User: Which surface of the ribonuclease P protein component from Gammaproteobacteria does this minibinder cover?

Target: MKKFPNEFGRSRKMTEGDDFKSTIIKGDRQNFSNFSLYSYPNYIGRARLGISVSRKVSKKAVIRNQLKRIVRETFRTRAGRLQAVDCFFKFRPTKYVPNRLLIKQELIESFSKLENTKPSRGY

Starting binder: MSEEERDRRRFLEFRDRMARALGYPDLEAYLEENGEPPEPLADALDDLPDDVEAIYMYDADARLVDIIARRVR

Folding the sequences together gives this model.
């Protein structure tokens, strides 16, 4: 049977959402004061990142976007150290306005814990 | 099909309709070229109900490749 280039891609588009659902349900969870990190191995061969900052965290879009940006930038600098893992950062409402320095420190810690195994060459 | 899956498909149709209005076949194609959601979609994502969360998904190069929404329980 011959494969066409896009057949897997089309069917897997609906499955990508299910992959992150599996990470939330089946994955390891690490809890920090400002967010939870869920992680689960993937078959893609490279790290992938998911971020959620609901309105319950802040009603101000500028703050929610700042939080997503901090996570995204930290991931960009550290993704090469990660194995093929899906990581999902779910922010939680807190009593106080998010402290950007504390959040960055927690992100560094969370990524350091994920970096237990060396990535394979070419990732 | 569960109600959660119906809600998720409804969001997918909504976001892709916005991308098609801008000349793209779906949101994924729009994001590949533009790197961020179109402003009307970004505004809608900021107004989601409190029991709905948007999940922003990035590849290993930290490029935005997908956005989904799901009800939080």
């Amino acid at each position: 049977m011959k494969k066409f280039p896009n057949e897997f891609g089309r069917s897997r588009k609906m499955t990508e959402g299910d992959d992150f659902k599996s990470t939330i349900i089946k994955g390891d969870r690490q809890n920090f004061s400002n967010f939870s990190l869920y992680s689960y191995p993937n078959y893609i061969g490279r790290a992938r990142l998911g971020i959620s900052v609901s309105r319950k965290v802040s009603k101000k879009a500028v703050i929610r976007n700042q939080l997503k940006r901090i996570v995204r930038e930290t991931f960009r600098t550290r993704a090469g150290r990660l194995q093929a893992v899906d990581c999902f950062f779910k922010f939680r409402p807190t009593k106080y306005v998010p402290n950007r320095l504390l959040i960055k420190q927690e992100l560094i810690e969370s990524f350091s814990k994920l970096e237990n195994t060396k990535p394979s060459r070419g990732y | 099909m569960s109600e959660e899956e119906r809600d998720r498909r409804r969001f997918l149709e909504f976001r892709d309709r916005m991308a098609r209005a801008l000349g793209y076949p779906d949101l994924e194609a729009y994001l590949e070229e533009n790197g961020e959601p179109p402003e009307p979609l970004a505004d809608a994502l900021d107004d989601l109900p409190d029991d709905v969360e948007a999940i922003y998904m990035y590849d290993a190069d930290a490029r935005l490749v997908d956005i989904i929404a799901r009800r939080v329980r």

Advisor: It lies along the target strand around L49, I51 and S52, pairing its own first strand there, and reaches the helix bearing target R64, K68 and R72. All structures and binding outcomes here are computed, not measured.

User: What happens with binder changes A to V at position 54 and I to G at position 68?

Advisor: Predicted affinity rises, making this mutant the current lead. On the first strand, V54 loses a backbone hydrogen bond to target S52, but the binder shifts and its M57 and R70 engage target D19. Neither change is isolated.

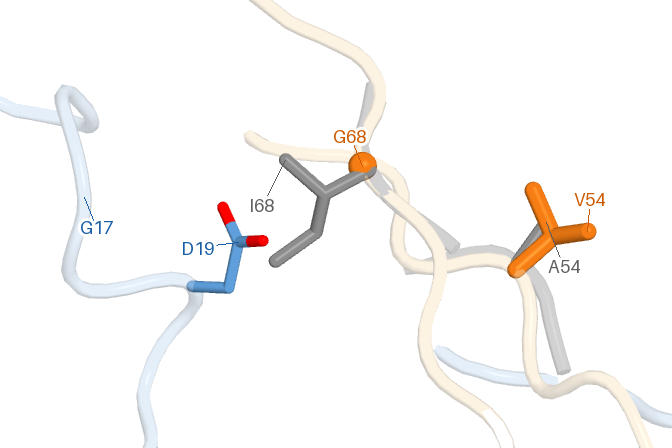
A to V at position 54 and I to G at position 68 near target G17 and D19, with old side chains gray, new ones orange and target residues blue. These views use one predicted model apiece and draw its polar contacts as dashes; the discussion ignores those that don't recur across predictions.

User: And I to V at position 55 with Y to W at position 56?

Advisor: Predicted affinity falls sharply. These strand residues still rest against target F88 and K68, respectively, but tryptophan loses tyrosine's hydrogen bond to K68, and binder R70 releases target D19.

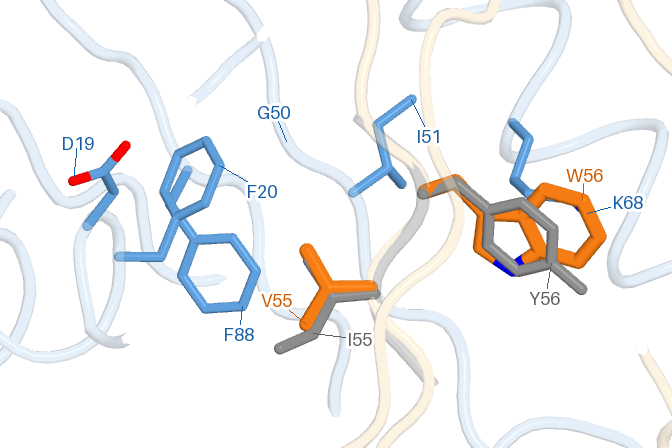
I to V at position 55 and Y to W at position 56, with target F88 and K68.

User: Suppose that pair comes with D to E at position 46?

Advisor: This also greatly underperforms the current lead in silico. The longer acid, on the third helix, forms salt bridges with target K68 as well as R64, but hydrogen bonds to target R55, K68 and D19 disappear.

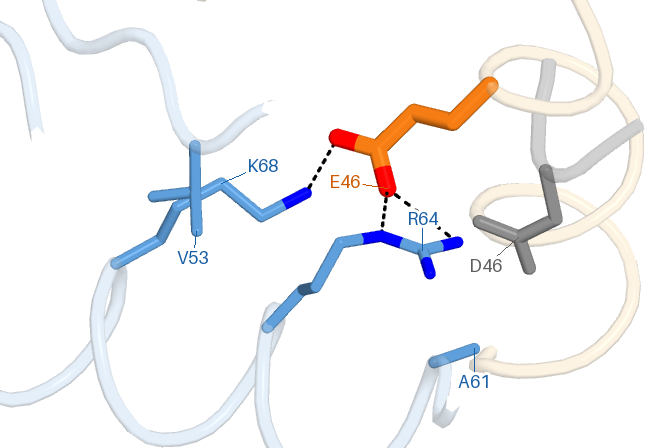
D to E at position 46, with target A61, R64 and K68.

User: What about R to K at position 8, E to D at position 32 and R to P at position 70?

Advisor: It is predicted to bind much more weakly. Binder position 70 loses its hydrogen bond to target D19, and proline, lacking a backbone NH, may disturb the second strand.

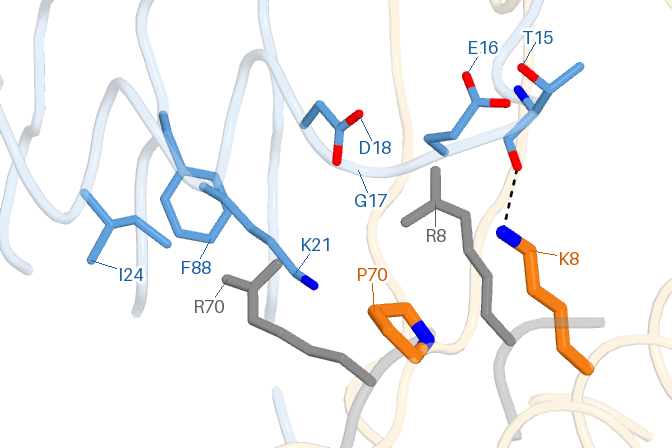
R to K at position 8 and R to P at position 70, with target T15, E16 and I24.

User: E to Y at position 32, Y to W at position 58 and D to L at position 66?

Advisor: Predicted affinity drops steeply, and the binder cannot be placed reliably. Its Y58 had nestled among target L49, I51 and R72, where a larger ring may not fit, though the other changes could contribute.

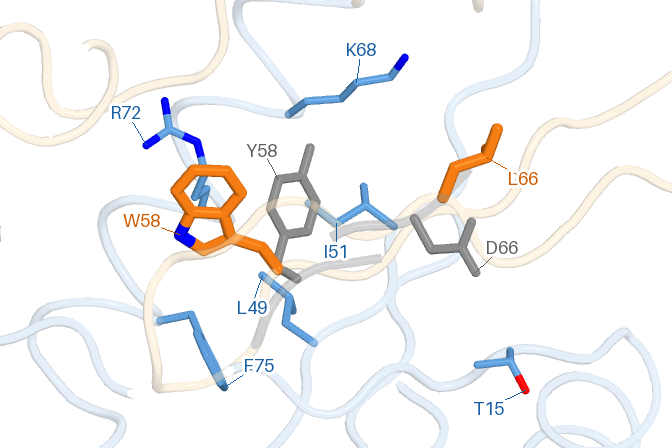
Y to W at position 58 and D to L at position 66, with target T15, L49, I51 and R72.

User: How do R to T at position 8, A to N at position 69 and R to Q at position 73 fare?

Advisor: They underperform badly in silico. The original residues made little or no contact, so the effect may be indirect: binder M57, D66 and R70 lose interactions as the pose moves.

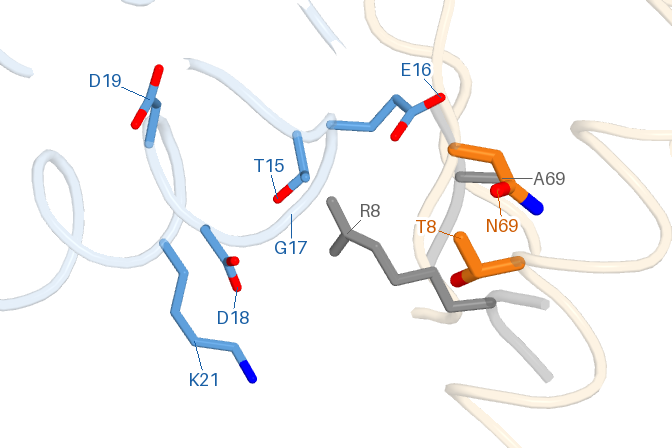
R to T at position 8 and A to N at position 69, with target T15, E16 and D19.

User: And E to S at position 53, V to Y at position 54 and R to Y at position 70?

Advisor: Predicted binding is far weaker. Binder Y70 finds target K21 and I24, but neutral serine cannot keep glutamate's salt bridge to target K90, and bridges to target R64 and R72 also break.

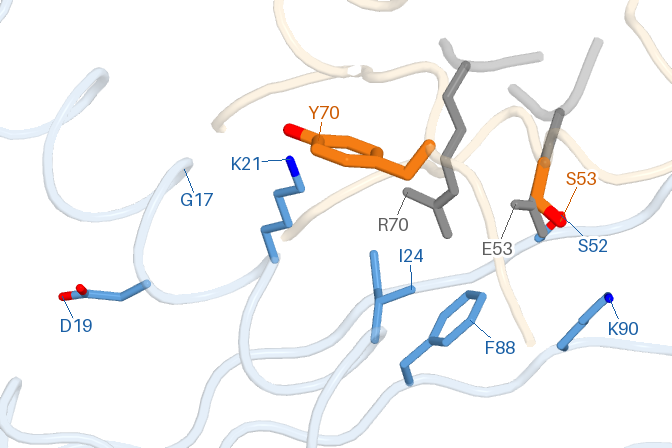
R to Y at position 70 and E to S at position 53, with target K21, I24, S52 and K90.

User: What of E to Q at position 32, L to D at position 48 and M to F at position 57?

Advisor: Predicted affinity plunges, leaving the binding arrangement uncertain. Flexible binder M57 had fitted against target T15, D19 and F20, a spot that may suit a rigid ring poorly.

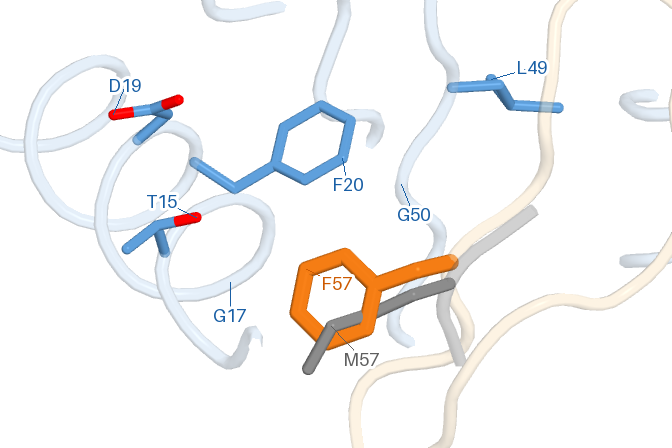
M to F at position 57, with target T15, D19 and F20.

User: D to E at position 50, L to W at position 64 and R to D at position 73?

Advisor: This mutant strongly underperforms in silico. In the binder's loops, W64 gains contact with target F8, but E50 only grazes target K56, where aspartate sat closely. Binder Y56 also loses its hydrogen bond to target K68.

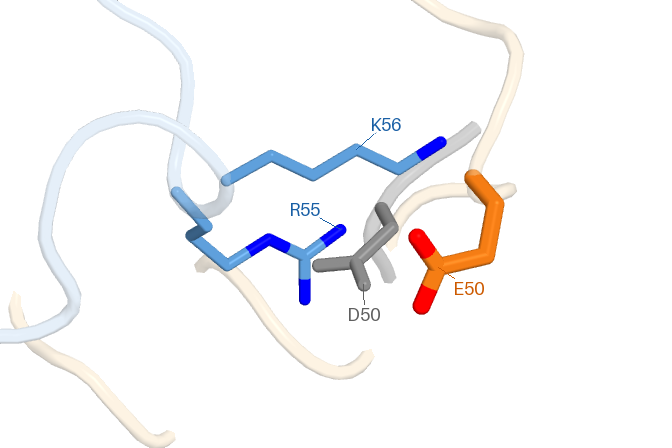
D to E at position 50, with target R55 and K56.

User: How about R to Q at position 8, D to E at position 47 and A to R at position 69?

Advisor: It is predicted to bind far more weakly. These peripheral positions explain little directly, but the repositioned binder loses interactions with target K56, T15 and D19.

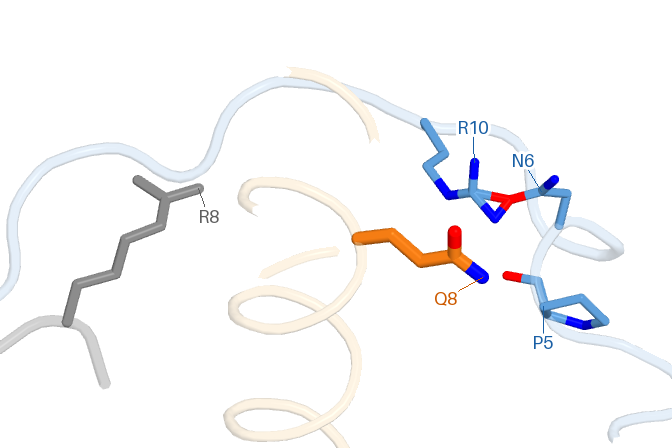
R to Q at position 8 near target P5, N6 and R10, with the old binder overlaid on the new pose.

User: And R to W at position 8, E to P at position 32 and Y to F at position 56?

Advisor: Predicted affinity falls heavily. Binder F56 still leans on target K68 but lacks the hydroxyl that bonded to it. Proline might also distort the binder's second helix.

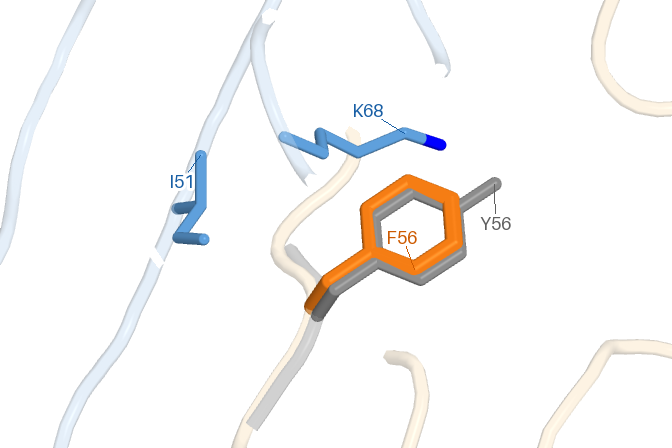
Y to F at position 56, with target I51 and K68.

User: What follows from R to Q at position 8, L to N at position 48 and E to Y at position 53?

Advisor: A large fall in predicted affinity. Binder Y53 lies against target K90 without glutamate's salt bridge or its hydrogen bond to target S52. New bridges from binder D43 and D46 apparently cannot compensate.

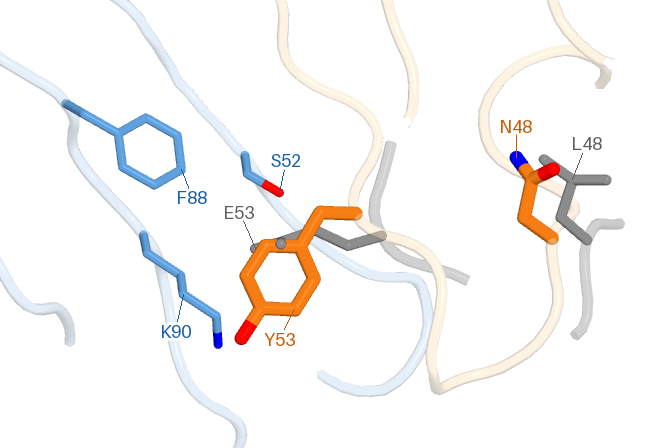
E to Y at position 53 and L to N at position 48, with target S52, F88 and K90.

User: P to S at position 38, D to E at position 46 and Y to W at position 56?

Advisor: This mutant is predicted to bind more tightly and becomes the current lead. Binder E46 adds a salt bridge to target K68, perhaps offsetting tyrosine's lost hydrogen bond, while binder R8 and L12 engage target T15. Loop residue S38 makes no lasting contact. The earlier mutant with E46 and W56 had P38 and V55, so context seems to matter.

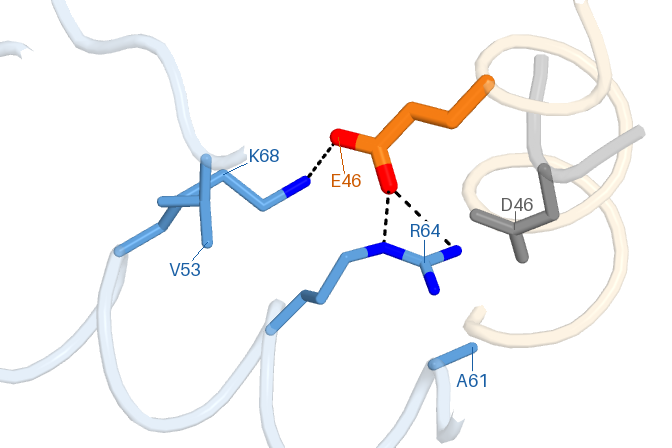
D to E at position 46, with target R64 and K68.

User: What about A to G at position 42, M to F at position 57 and A to G at position 62?

Advisor: Predicted affinity drops sharply, with no dependable placement. Phenylalanine again may fit poorly, and glycine may loosen the third helix and remove binder A62's packing against target R76.

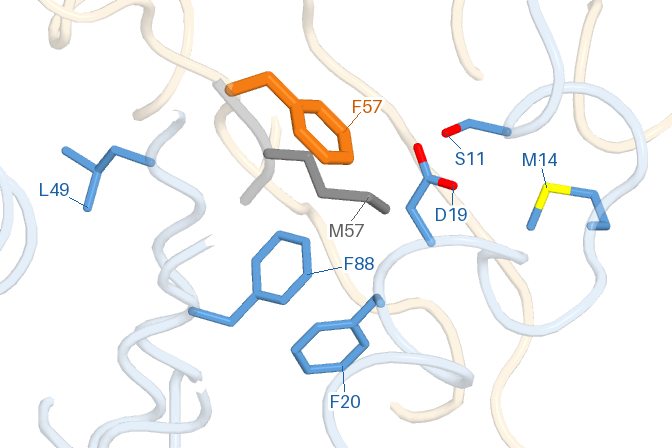
M to F at position 57, with target M14, D19 and F20.

User: And E to T at position 4 with E to F at position 46?

Advisor: They greatly underperform in silico. The uncharged replacements lose salt bridges, from binder position 4 to target K21 and from position 46 to target R64 and K68.

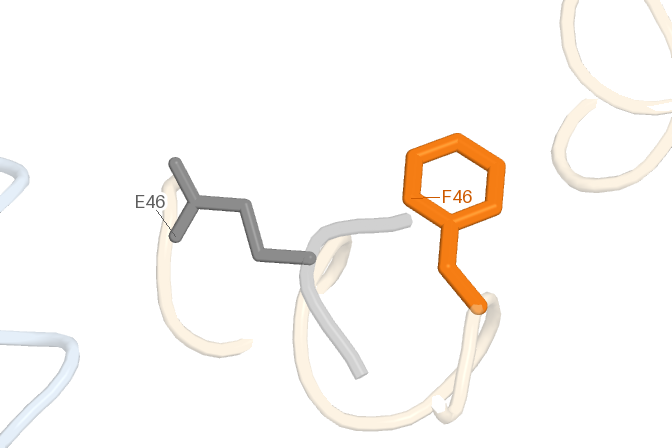
E to F at position 46, with the old binder overlaid on the new pose and no target residue near enough to draw.

User: How do A to L at position 19, L to M at position 22 and I to V at position 55 fare?

Advisor: The mutant outperforms the current lead in silico and replaces it. Binder L19 and M22, on the first helix, make no stable target contact, and the smaller V55 only brushes target F88, where isoleucine packed. Binder E46 settles against target R64, but the contacts do not clearly explain the gain.

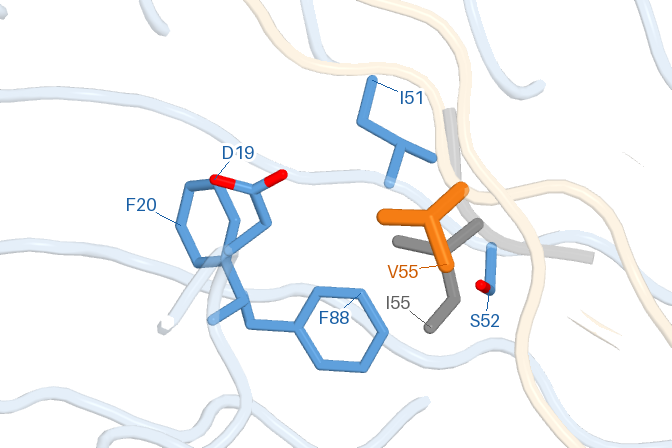
I to V at position 55, with target I51, S52 and F88.

User: And E to T at position 39, E to R at position 53 and A to K at position 62?

Advisor: Predicted binding is much weaker, and no trustworthy pose emerges. Binder E53 had paired with target K90 and A62 lay against target R76, so positive charges there are plausibly repelled.

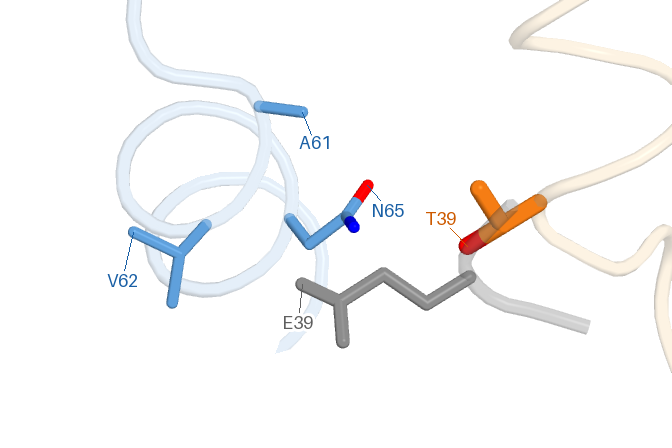
E to T at position 39 near target A61, V62 and N65, with the mutant overlaid on the earlier pose.

User: Which design is best overall, and what does this target want?

Advisor: The current lead, predicted to bind far more tightly than the start, carries L19, M22, S38, E46, V54, V55, W56 and G68.

Its sequence: MSEEERDRRRFLEFRDRMLRAMGYPDLEAYLEENGEPSEPLADALEDLPDDVEVVWMYDADARLVDIGARRVR

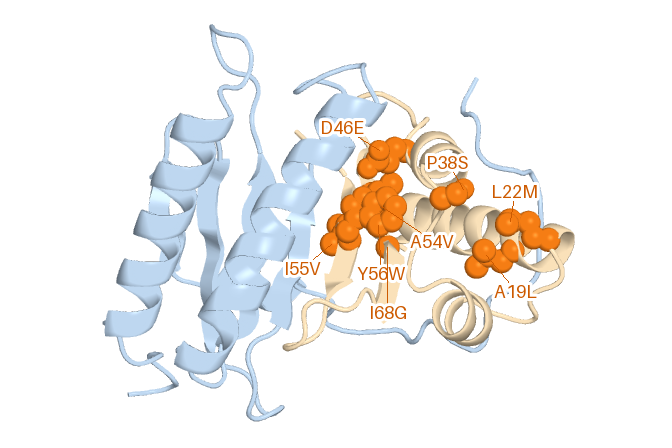
The final complex, with the target pale blue, the binder pale orange and changed side chains as orange spheres.

The predictions favor backbone pairing from binder positions 56, 58 and 60 to target I51, L49 and A47. Along that stretch, they favor tryptophan or tyrosine at 56 against target K68, flexible methionine at 57 against target F20, and tyrosine at 58, followed by a small alanine at 62 beside target R76.

Around it, they favor acids facing the target's basic residues: binder E46 with target R64 and K68, and binder E53 with target K90, supported by binder E36, D43 and D61.

They disfavor removing the acid at 46 or 53, phenylalanine at 57, tryptophan at 58, glycine or lysine at 62, and proline at 32 or 70. Because the changes came in groups, each of these preferences remains an inference.